# Nanobody mutations against a Spirochaetia LCCL domain-containing protein

The target is an LCCL domain-containing protein from Spirochaetia, possibly a single domain of it.

Target sequence: MRIKWILPILSVVALAACGPKPIDVQCTDSVQKIKTMTEGKNEFAVKCPAGCGQGSIWGTDIYTTDSSICKAALHAGVIKQDGGKVSVELLPGQDSYEGSERNGVTTSSWPSYGSSFKVK

Starting nanobody, numbered sequentially along the chain: QVQLQESGGGLVQAGGSLRLSCAVSGIIISTADMYWYRQAPGKQRELVAIINADGYKRYADSAKGRFTISRDNTKNTVYLQMDNLKPEDTAVYYCNARRLSVHYWGQGTQVTVSS

Co-folded model of the target and the binder:
């Protein structure tokens, strides 16, 4: 008599734990500056360093794509001076952009521009 | 109490140059966004150029390569250098200051470009 040992096959389901790594940016980097790193996606994440507040910025809530991403994130209240992860969504251009003062950041007004973004 | 006074307009032939000035009192121009607008007869007022409080500049497509905005903070004065002028640049030019979401306007200066 030969006894065959049947070992139970334990199936381990690996859960995907992480999304794509955020793009590391400098405080003044715009969507246009980092375009080749976005792989053509209309939504992507960046990581802003601490102490951002530099650069050109146009609009409120919706910004021109040549605006500094991290300064826009400070203005929108998505990050504080300690920096952090920012989700960026690309949008069509608008016929006007109204500047404002928010969260210690002043933005400027501009009329028509060909492409936009928002942050969350 | 805020006053903006434009000067330097006039009649000029096509291809010529003019320098507009905007003398400002009642606010410090380095704390404001400073704009030049223009309005031709029968047209809507249009933005020509900005120098923002941080010193960043931007131009309308119609002005790029021909017009230069600048400021002198010690004179509290903003300038628009206009080169290679064309008849379509004929308009009243207005200086505007934006600070704390409030806009202040000058009275305007006439620029007329003859062909």
């Amino acid at each position: 008599m030969r006894i065959k040992w049947i070992l139970p096959i334990l199936s381990v389901v690996a859960l995907a734990a992480c999304g794509p790594k955020p793009i590391d940016v400098q405080c003044t980097d715009s969507v246009q500056k980092i375009k080749t790193m976005t792989e053509g996606k209309n939504e992507f994440a960046v990581k802003c360093p601490a102490g951002c507040g530099q650069g050109s910025i146009w609009g409120t809530d919706i910004y021109t794509t040549d605006s500094s991403i991290c300064k826009a994130a400070l203005h929108a209240g998505v990050i504080k001076q300690d920096g952090g992860k920012v989700s960026v969504e690309l949008l069509p251009g608008q016929d006007s952009y109204e500047g404002s003062e928010r969260n210690g950041v002043t933005t400027s007004s501009w009329p028509s521009y060909g492409s936009s973004f928002k942050v969350k | 109490q805020v006053q903006l006074q434009e000067s330097g307009g006039g009649l000029v032939q096509a291809g010529g140059s003019l320098r507009l000035s905007c003398a400002v009192s009642g606010i410090i121009i380095s704390t404001a966004d400073m704009y030049w607008y223009r309005q031709a007869p029968g047209k809507q007022r249009e933005l020509v150029a900005i120098i923002n409080a941080d010193g960043y500049k931007r131009y309308a497509d119609s002005a790029k390569g021909r017009f230069t905005i600048s400021r002198d903070n010690t004179k509290n004065t903003v300038y628009l250098q206009m080169d290679n002028l064309k008849p379509e640049d004929t308009a009243v030019y207005y200086c505007n200051a934006r600070r704390l979401s409030v806009h202040y306007w000058g009275q305007g200066t006439q620029v007329t470009v003859s062909s």

The structures and all effects on binding come from a prediction model, so they are presumably sensible estimates, but none has been measured.

## Design 1: D33Y/Y35R/Y59M/S101N

In the nanobody's CDR1, Asp33 hydrogen-bonds to target Ser108 and Tyr35 to the backbone of target Ser109. Tyr59 in CDR2 and Ser101 in CDR3 only graze target Trp110 and Glu101, respectively. With all four replaced, predicted affinity is far lower, and no reliable complex emerges. Disturbing the CDR1 hydrogen bonds is a plausible cause, though the mutations cannot be separated. The starting sequence remains the working design.

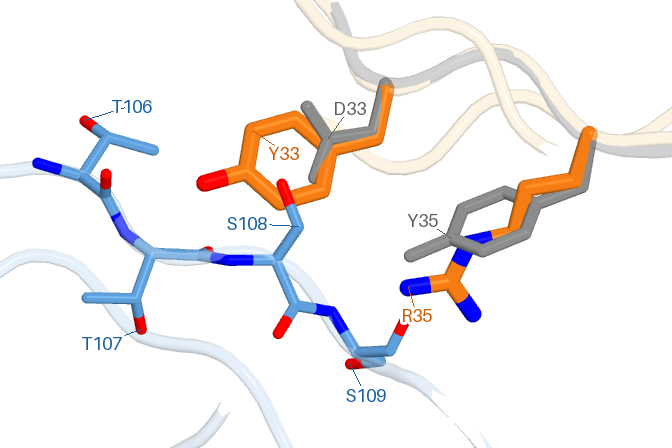
D33Y and Y35R laid onto the starting pose near target Thr106 to Ser109, with old side chains gray, new ones orange and target residues blue. Throughout, dashed lines are the polar contacts of just the one model drawn; some don't hold up in repeat predictions, and the text doesn't count them.

## Design 2: D33G/I50V/R58H/Y59W

Binder positions 33 and 59 change again, along with CDR2 residues Ile50 and Arg58. Both of these lie against target Trp58 and Trp110, and Arg58 also forms a salt bridge with target Asp66. The set is computed to be strongly unfavorable and leaves the binding mode uncertain. Glycine has no side chain to offer Ser108, valine covers less aromatic surface, and histidine is short and mostly neutral. Any of these could contribute.

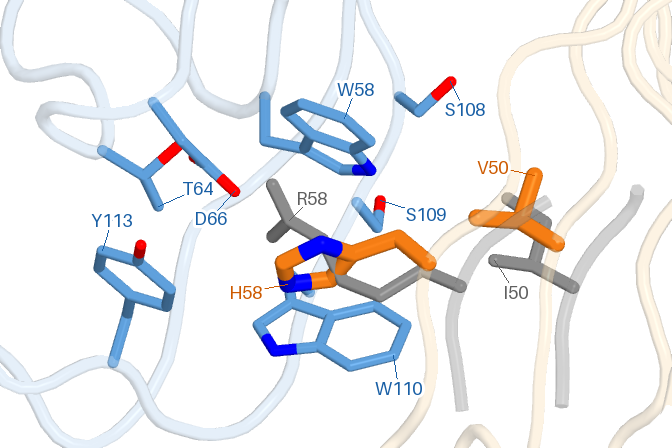
R58H and I50V with target Trp58, Asp66, Trp110 and Tyr113.

## Design 3: L100I

Binder Leu100, in CDR3, makes only glancing contact with target Glu101. Exchanging it for its isomer leaves predicted affinity essentially unchanged, and the leucine stays. Ile100 touches Glu101 just as lightly, so side-chain branching seems to matter little here. A salt bridge appears between binder Arg98 and target Glu98, without evident benefit.

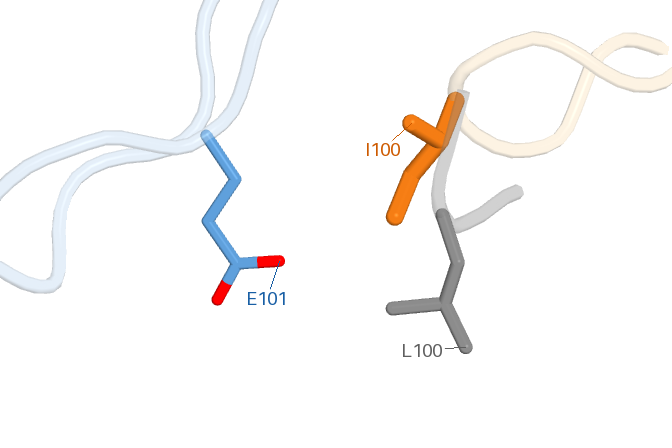
L100I beside target Glu101.

## Design 4: N52P/A53K/R98F/S101N

In CDR2, Asn52 hydrogen-bonds to target Ser108, while Ala53 has no consistent partner. In CDR3, Arg98 rests on target Gly99 and hydrogen-bonds to the backbone there and at Thr107, and Ser101 brushes target Glu101. Predicted affinity is higher with these four mutations, and this becomes the working design.

Pro52 gives up the Ser108 bond, but Lys53 reaches target Thr106, packing and hydrogen-bonding there. Phe98 lies across target Gly99, Ser100 and Thr106, and Asn101 sits against Glu101 and bonds to its backbone. Binder Tyr56 trades its packing on target Gly55 and Ser56 for a backbone hydrogen bond to Ser56. Broader coverage of the target's loops may explain the gain, but no single mutation can be credited.

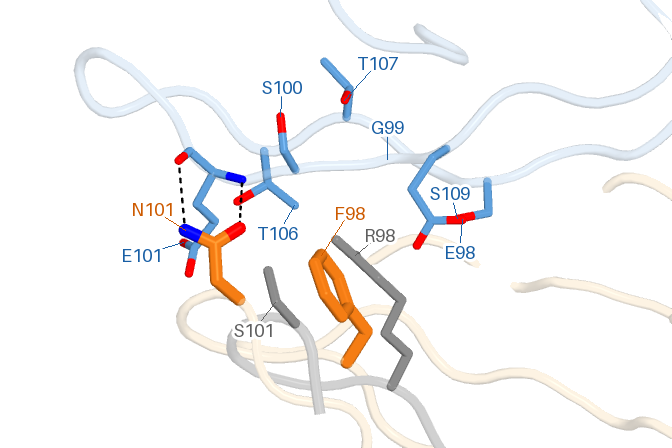
R98F and S101N with target Glu98 to Glu101, Thr106 and Thr107.

## Design 5: K53R/D54R

Binder Lys53 contacts target Thr106, and its neighbor Asp54 forms a salt bridge with Lys71, on a target helix. Putting arginine at both positions is computed to be highly unfavorable, and the model cannot place the nanobody with confidence. Charge reversal at 54 is the likelier culprit, since it would turn attraction to Lys71 into repulsion.

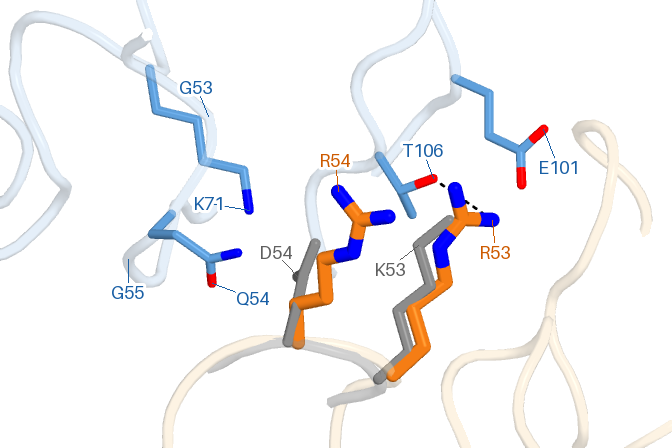
K53R and D54R with target Gly55, Lys71 and Thr106.

## Design 6: I50Y/F98L

Binder Ile50 sits against target Trp110, and Phe98 covers target Gly99, Ser100 and Thr106. Predicted affinity is much lower for the pair, with no dependable pose. Tyrosine may be too large for the space beside Trp110, while leucine lacks the flat face of phenylalanine; either or both could be responsible.

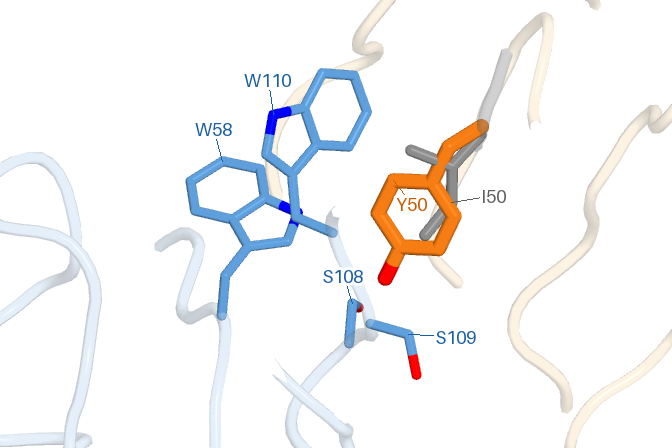
I50Y laid onto the working design's pose near target Trp58, Ser108 and Trp110.

## Design 7: P52R/F98M

Binder Pro52 barely meets target Ser108, whereas Phe98 spreads over the Gly99 and Thr106 surface. This combination is computed to be very unfavorable, and again no convincing complex forms. A long, charged arginine could crowd the spot that proline occupies, and flexible methionine may be a poor substitute for a rigid ring.

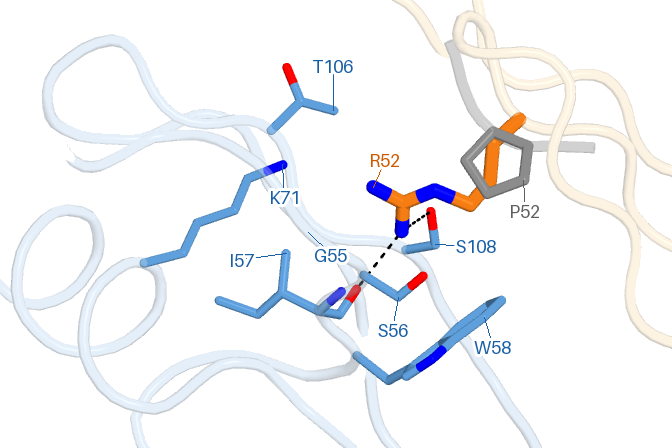
P52R with target Ser56, Trp58, Lys71 and Ser108.

## Design 8: F98A

Here binder Phe98 alone is cut back to a methyl group, removing the ring that lies on target Gly99, Ser100 and Thr106. Predicted affinity is far lower, and the docking becomes unreliable. This isolates the phenylalanine as important in the working design. Glycine leaves the target backbone exposed, and a flat ring probably covers it well, which would also fit the results with leucine and methionine.

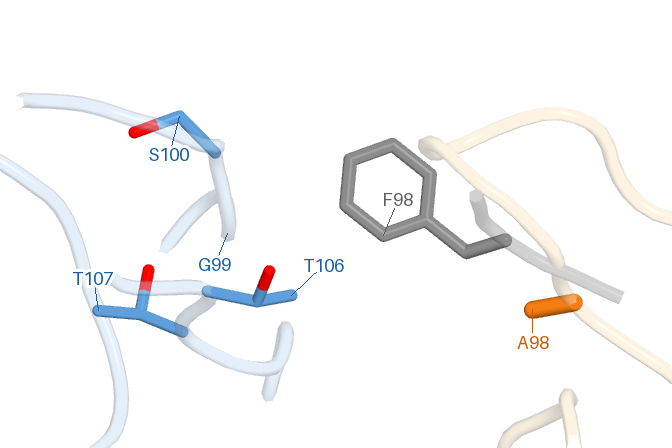
F98A with target Gly99, Ser100, Thr106 and Thr107.

## Design 9: R58F

Binder Arg58 combines packing against target Trp58 and Trp110 with a salt bridge to Asp66. Phenylalanine in its place is computed to be strongly unfavorable, with no trustworthy binding mode. A ring might seem a natural partner for tryptophans, but it cannot pair with the carboxylate or supply the cation that aromatic faces attract.

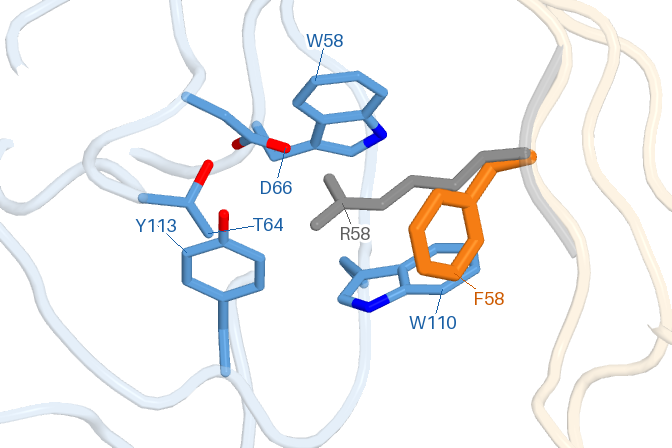
R58F laid onto the working design's pose near target Trp58, Asp66 and Trp110.

## Design 10: G55P/Y56V

In CDR2, the nanobody's Gly55 skims the target's Gly55 and Ser56, and Tyr56 makes a backbone hydrogen bond to that serine. After both are replaced, predicted affinity is lower, so the working design stands. Pro55 has no steady contact, and Val56 only grazes Ser56, without the bond. Proline and β-branched valine both restrict the backbone, perhaps keeping this turn from the shape the bond requires.

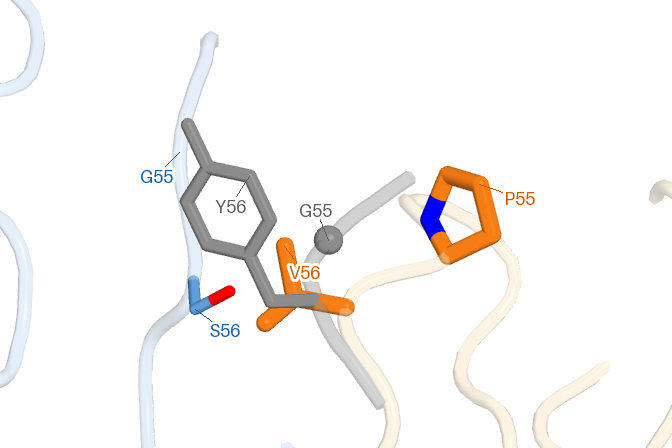
G55P and Y56V beside target Gly55 and Ser56.

## Design 11: D33N

Binder Asp33, which hydrogen-bonds to target Ser108, becomes its neutral amide counterpart. The mutation is computed to be favorable and joins the working design. Asn33 keeps the Ser108 bond and adds one to the backbone of target Thr107. Unlike a carboxylate, an amide can donate as well as accept, and it costs less to bury, which probably suits this uncharged loop. Elsewhere, binder His103 gains a hydrogen bond to target Glu98.

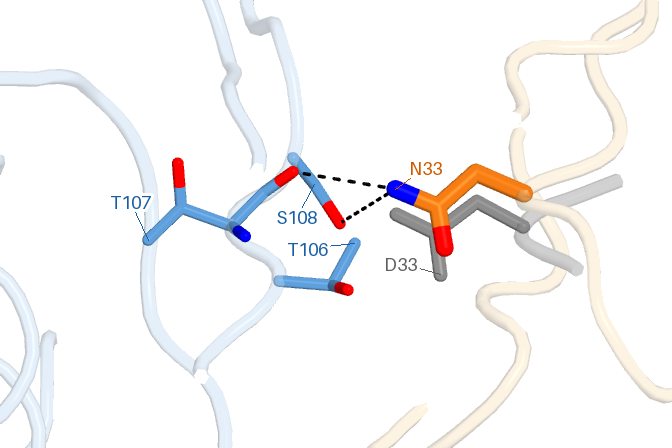
D33N with target Thr106, Thr107 and Ser108.

## Design 12: K53N

Binder Lys53 at this stage simply packs against target Thr106. With asparagine there, predicted affinity is lower, and the lysine is kept. Asn53 finds no lasting partner, just as the original alanine found none, which suggests that the side chain needs length to reach the threonine.

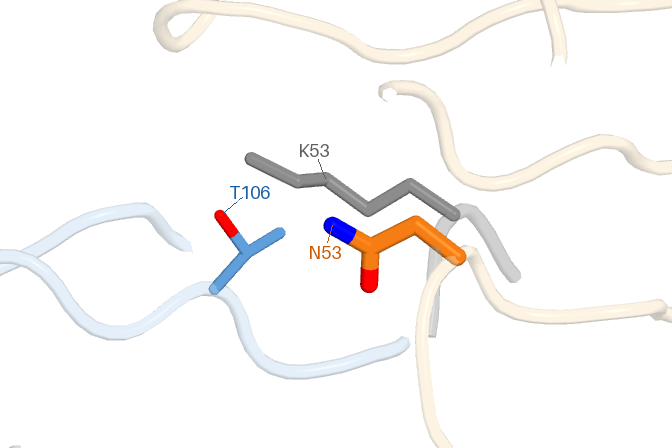
K53N near target Thr106.

## Design 13: R58Y

Tyrosine offers a ring and a hydroxyl in place of binder Arg58, the partner of target Trp58, Trp110 and Asp66. The exchange is computed to be severely unfavorable, and the pose is again uncertain. As with phenylalanine, a neutral ring seems unable to replace a long cation, even when it carries a hydrogen-bond donor.

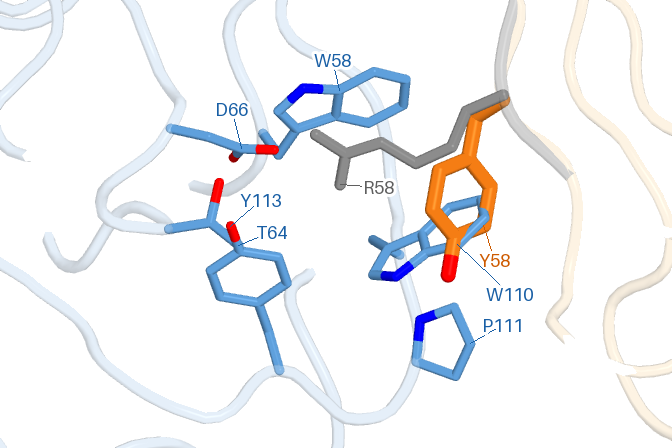
R58Y laid onto the working design's pose near target Trp58, Asp66 and Trp110.

## Design 14: R58K/L100R

Lysine preserves the charge with which binder Arg58 meets target Asp66 beside the tryptophans. Binder Leu100, now making a backbone hydrogen bond to target Glu101, becomes arginine. Predicted affinity is lower, and the pair is not adopted. Lys58 retains the packing and salt bridge, and Arg100 the backbone bond, although binder His103 loses its bond to target Glu98. These contacts do not settle the cause, but lysine may fit the tryptophans less well than a flat guanidinium does.

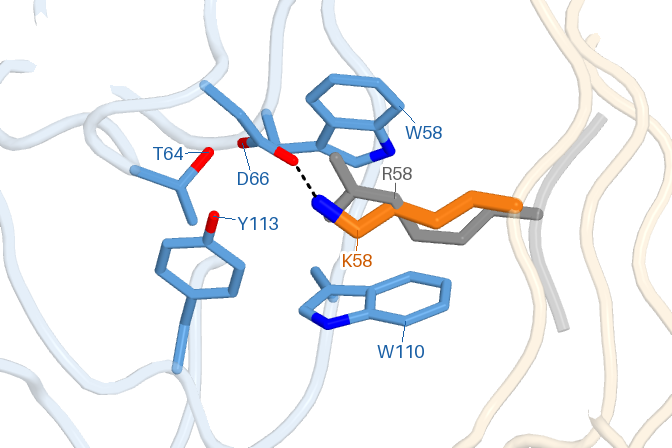
R58K with target Trp58, Asp66, Trp110 and Tyr113.

## Design 15: F98R/N101S

These mutations restore the original CDR3, removing binder Phe98 from target Gly99 and Ser100, and Asn101 from its contact with target Glu101. Predicted affinity is far lower, with no well-defined complex. Arginine and serine were compatible with the starting pose, so their value apparently depends on context, perhaps on the changes since made at binder positions 33, 52 and 53.

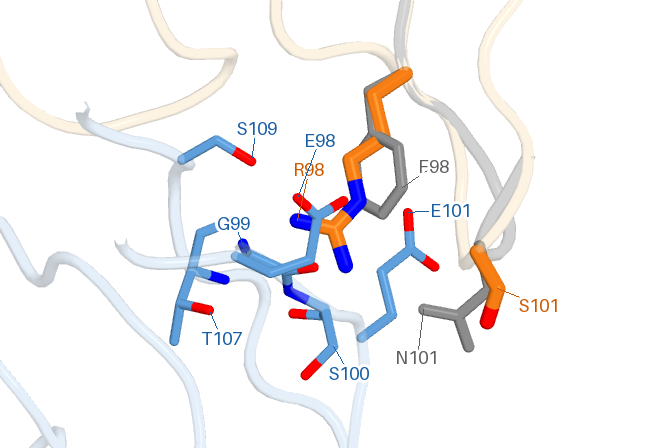
F98R and N101S laid onto the working design's pose near target Glu98 to Glu101 and Thr107.

## Design 16: D54W

Binder Asp54, the salt-bridge partner of target Lys71, becomes tryptophan. This single change is computed to be highly unfavorable and yields no credible pose. An indole can in principle interact with lysine, but here the lost charge, the added bulk or both seem to prevail. Together with design 5, this points to a small acidic residue at 54.

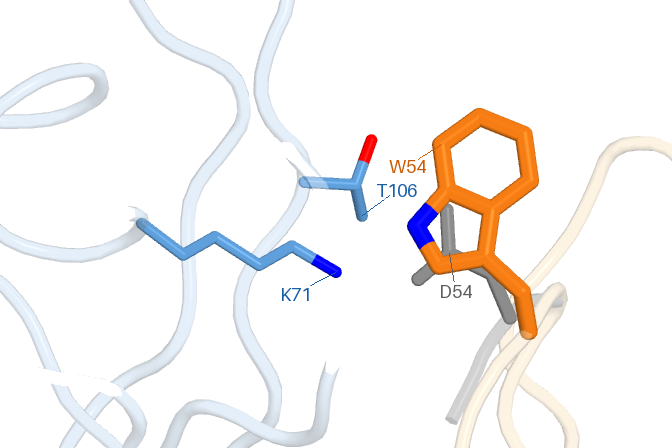
D54W with target Lys71 and Thr106.

## Design 17: Y56N/L100R

Binder Tyr56 and Leu100 make backbone hydrogen bonds to target Ser56 and Glu101, respectively. Predicted affinity is higher with the two mutations, and both enter the working design. Asn56 and Arg100 keep those bonds, while binder His103 loses its bond to target Glu98, so the contacts do not explain the gain. Asparagine may suit the CDR2 turn, and arginine may complement the acidic loop nearby. Because design 14 also carries L100R and loses the His103 bond, R58K now looks the likelier source of that earlier decline.

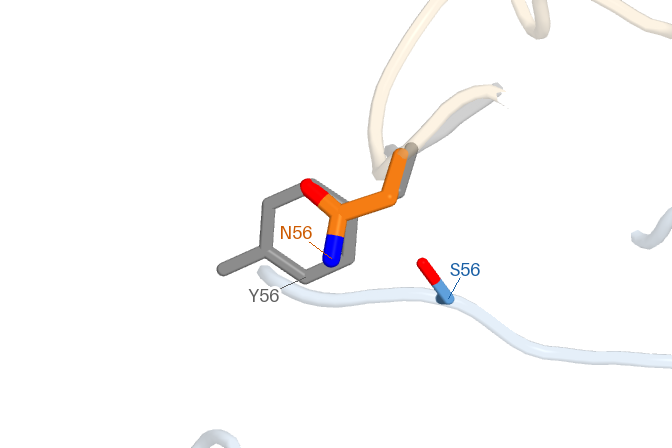
Y56N beside target Ser56.

## Design 18: I28T

Binder Ile28, in CDR1, has no persistent contact with the target. Changing it to threonine is computed to be about neutral, and the isoleucine is retained. Thr28 makes no steady contact either, as expected of a position outside the interface.

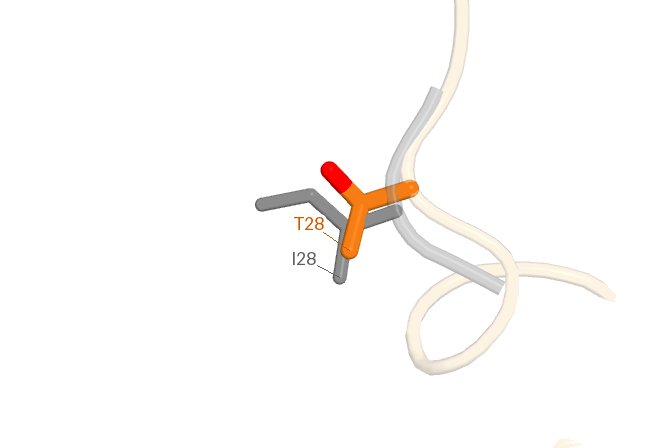
I28T, with no target residue close enough to be drawn.

## Design 19: K53L/N56Y/K57P/R58K

All four mutations fall in CDR2. Lys53 lies against target Thr106, Asn56 makes the backbone bond to target Ser56, Lys57 has no regular partner, and Arg58 engages the target's tryptophans and Asp66. Predicted affinity is much lower, and the working design is unchanged. Leu53 and Lys58 keep their predecessors' contacts and Pro57 makes none, but Tyr56 loses the bond and only brushes target Ser56 and Trp58. Tyrosine made that bond earlier, so the neighboring proline may be distorting the backbone, with R58K possibly adding to the cost.

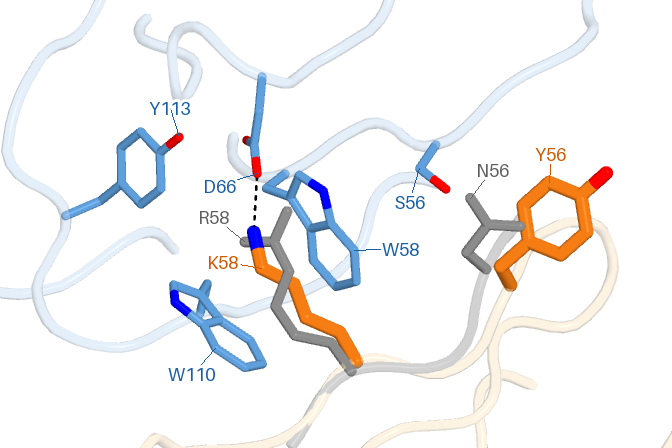
R58K and N56Y with target Ser56, Trp58, Asp66 and Trp110.

## The final design and what the target favors

Design 17 is the best overall, carrying D33N/N52P/A53K/Y56N/R98F/L100R/S101N. Its predicted affinity is far higher than that of the starting nanobody, though the modelled interface is only moderately confident.

Final sequence: QVQLQESGGGLVQAGGSLRLSCAVSGIIISTANMYWYRQAPGKQRELVAIIPKDGNKRYADSAKGRFTISRDNTKNTVYLQMDNLKPEDTAVYYCNAFRRNVHYWGQGTQVTVSS

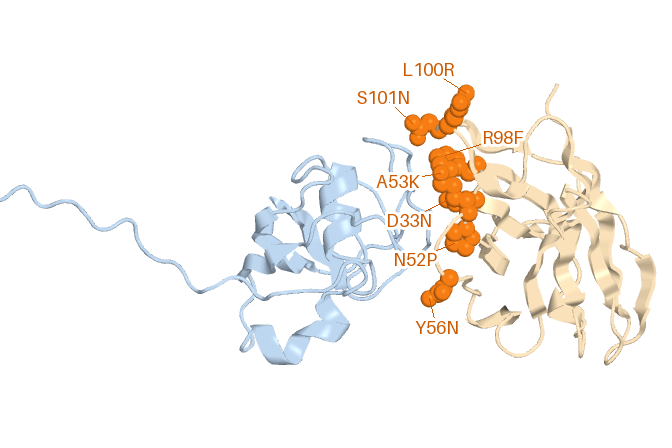
The whole final complex, with the target pale blue, the binder pale orange and side chains that differ from the start as orange spheres.

The site is almost entirely loops, and the predictions favor anchoring it with Arg58, Asp54 and Phe98 on the binder. Arginine at 58 meets both the target's tryptophans and Asp66, aspartate at 54 pairs with target Lys71, and phenylalanine at 98 covers target Gly99, Ser100 and Thr106.

Around these, the predictions favor a neutral amide at 33 for target Thr107 and Ser108, and a side chain at 53 long enough to reach Thr106. The best design also uses Tyr35 to bond to target Ser109, Ile50 and framework Leu47 against Trp110, Asn101 at target Glu101, and backbone bonds from 56 and 100, though their contributions are not isolated.

The changes computed to be most clearly harmful are neutral rings at 58, tryptophan at 54 and alanine at 98. Positive charge at 54, lysine at 58, other replacements for Phe98 and proline at 55 or 57 are also best avoided, although that evidence comes from combined mutations.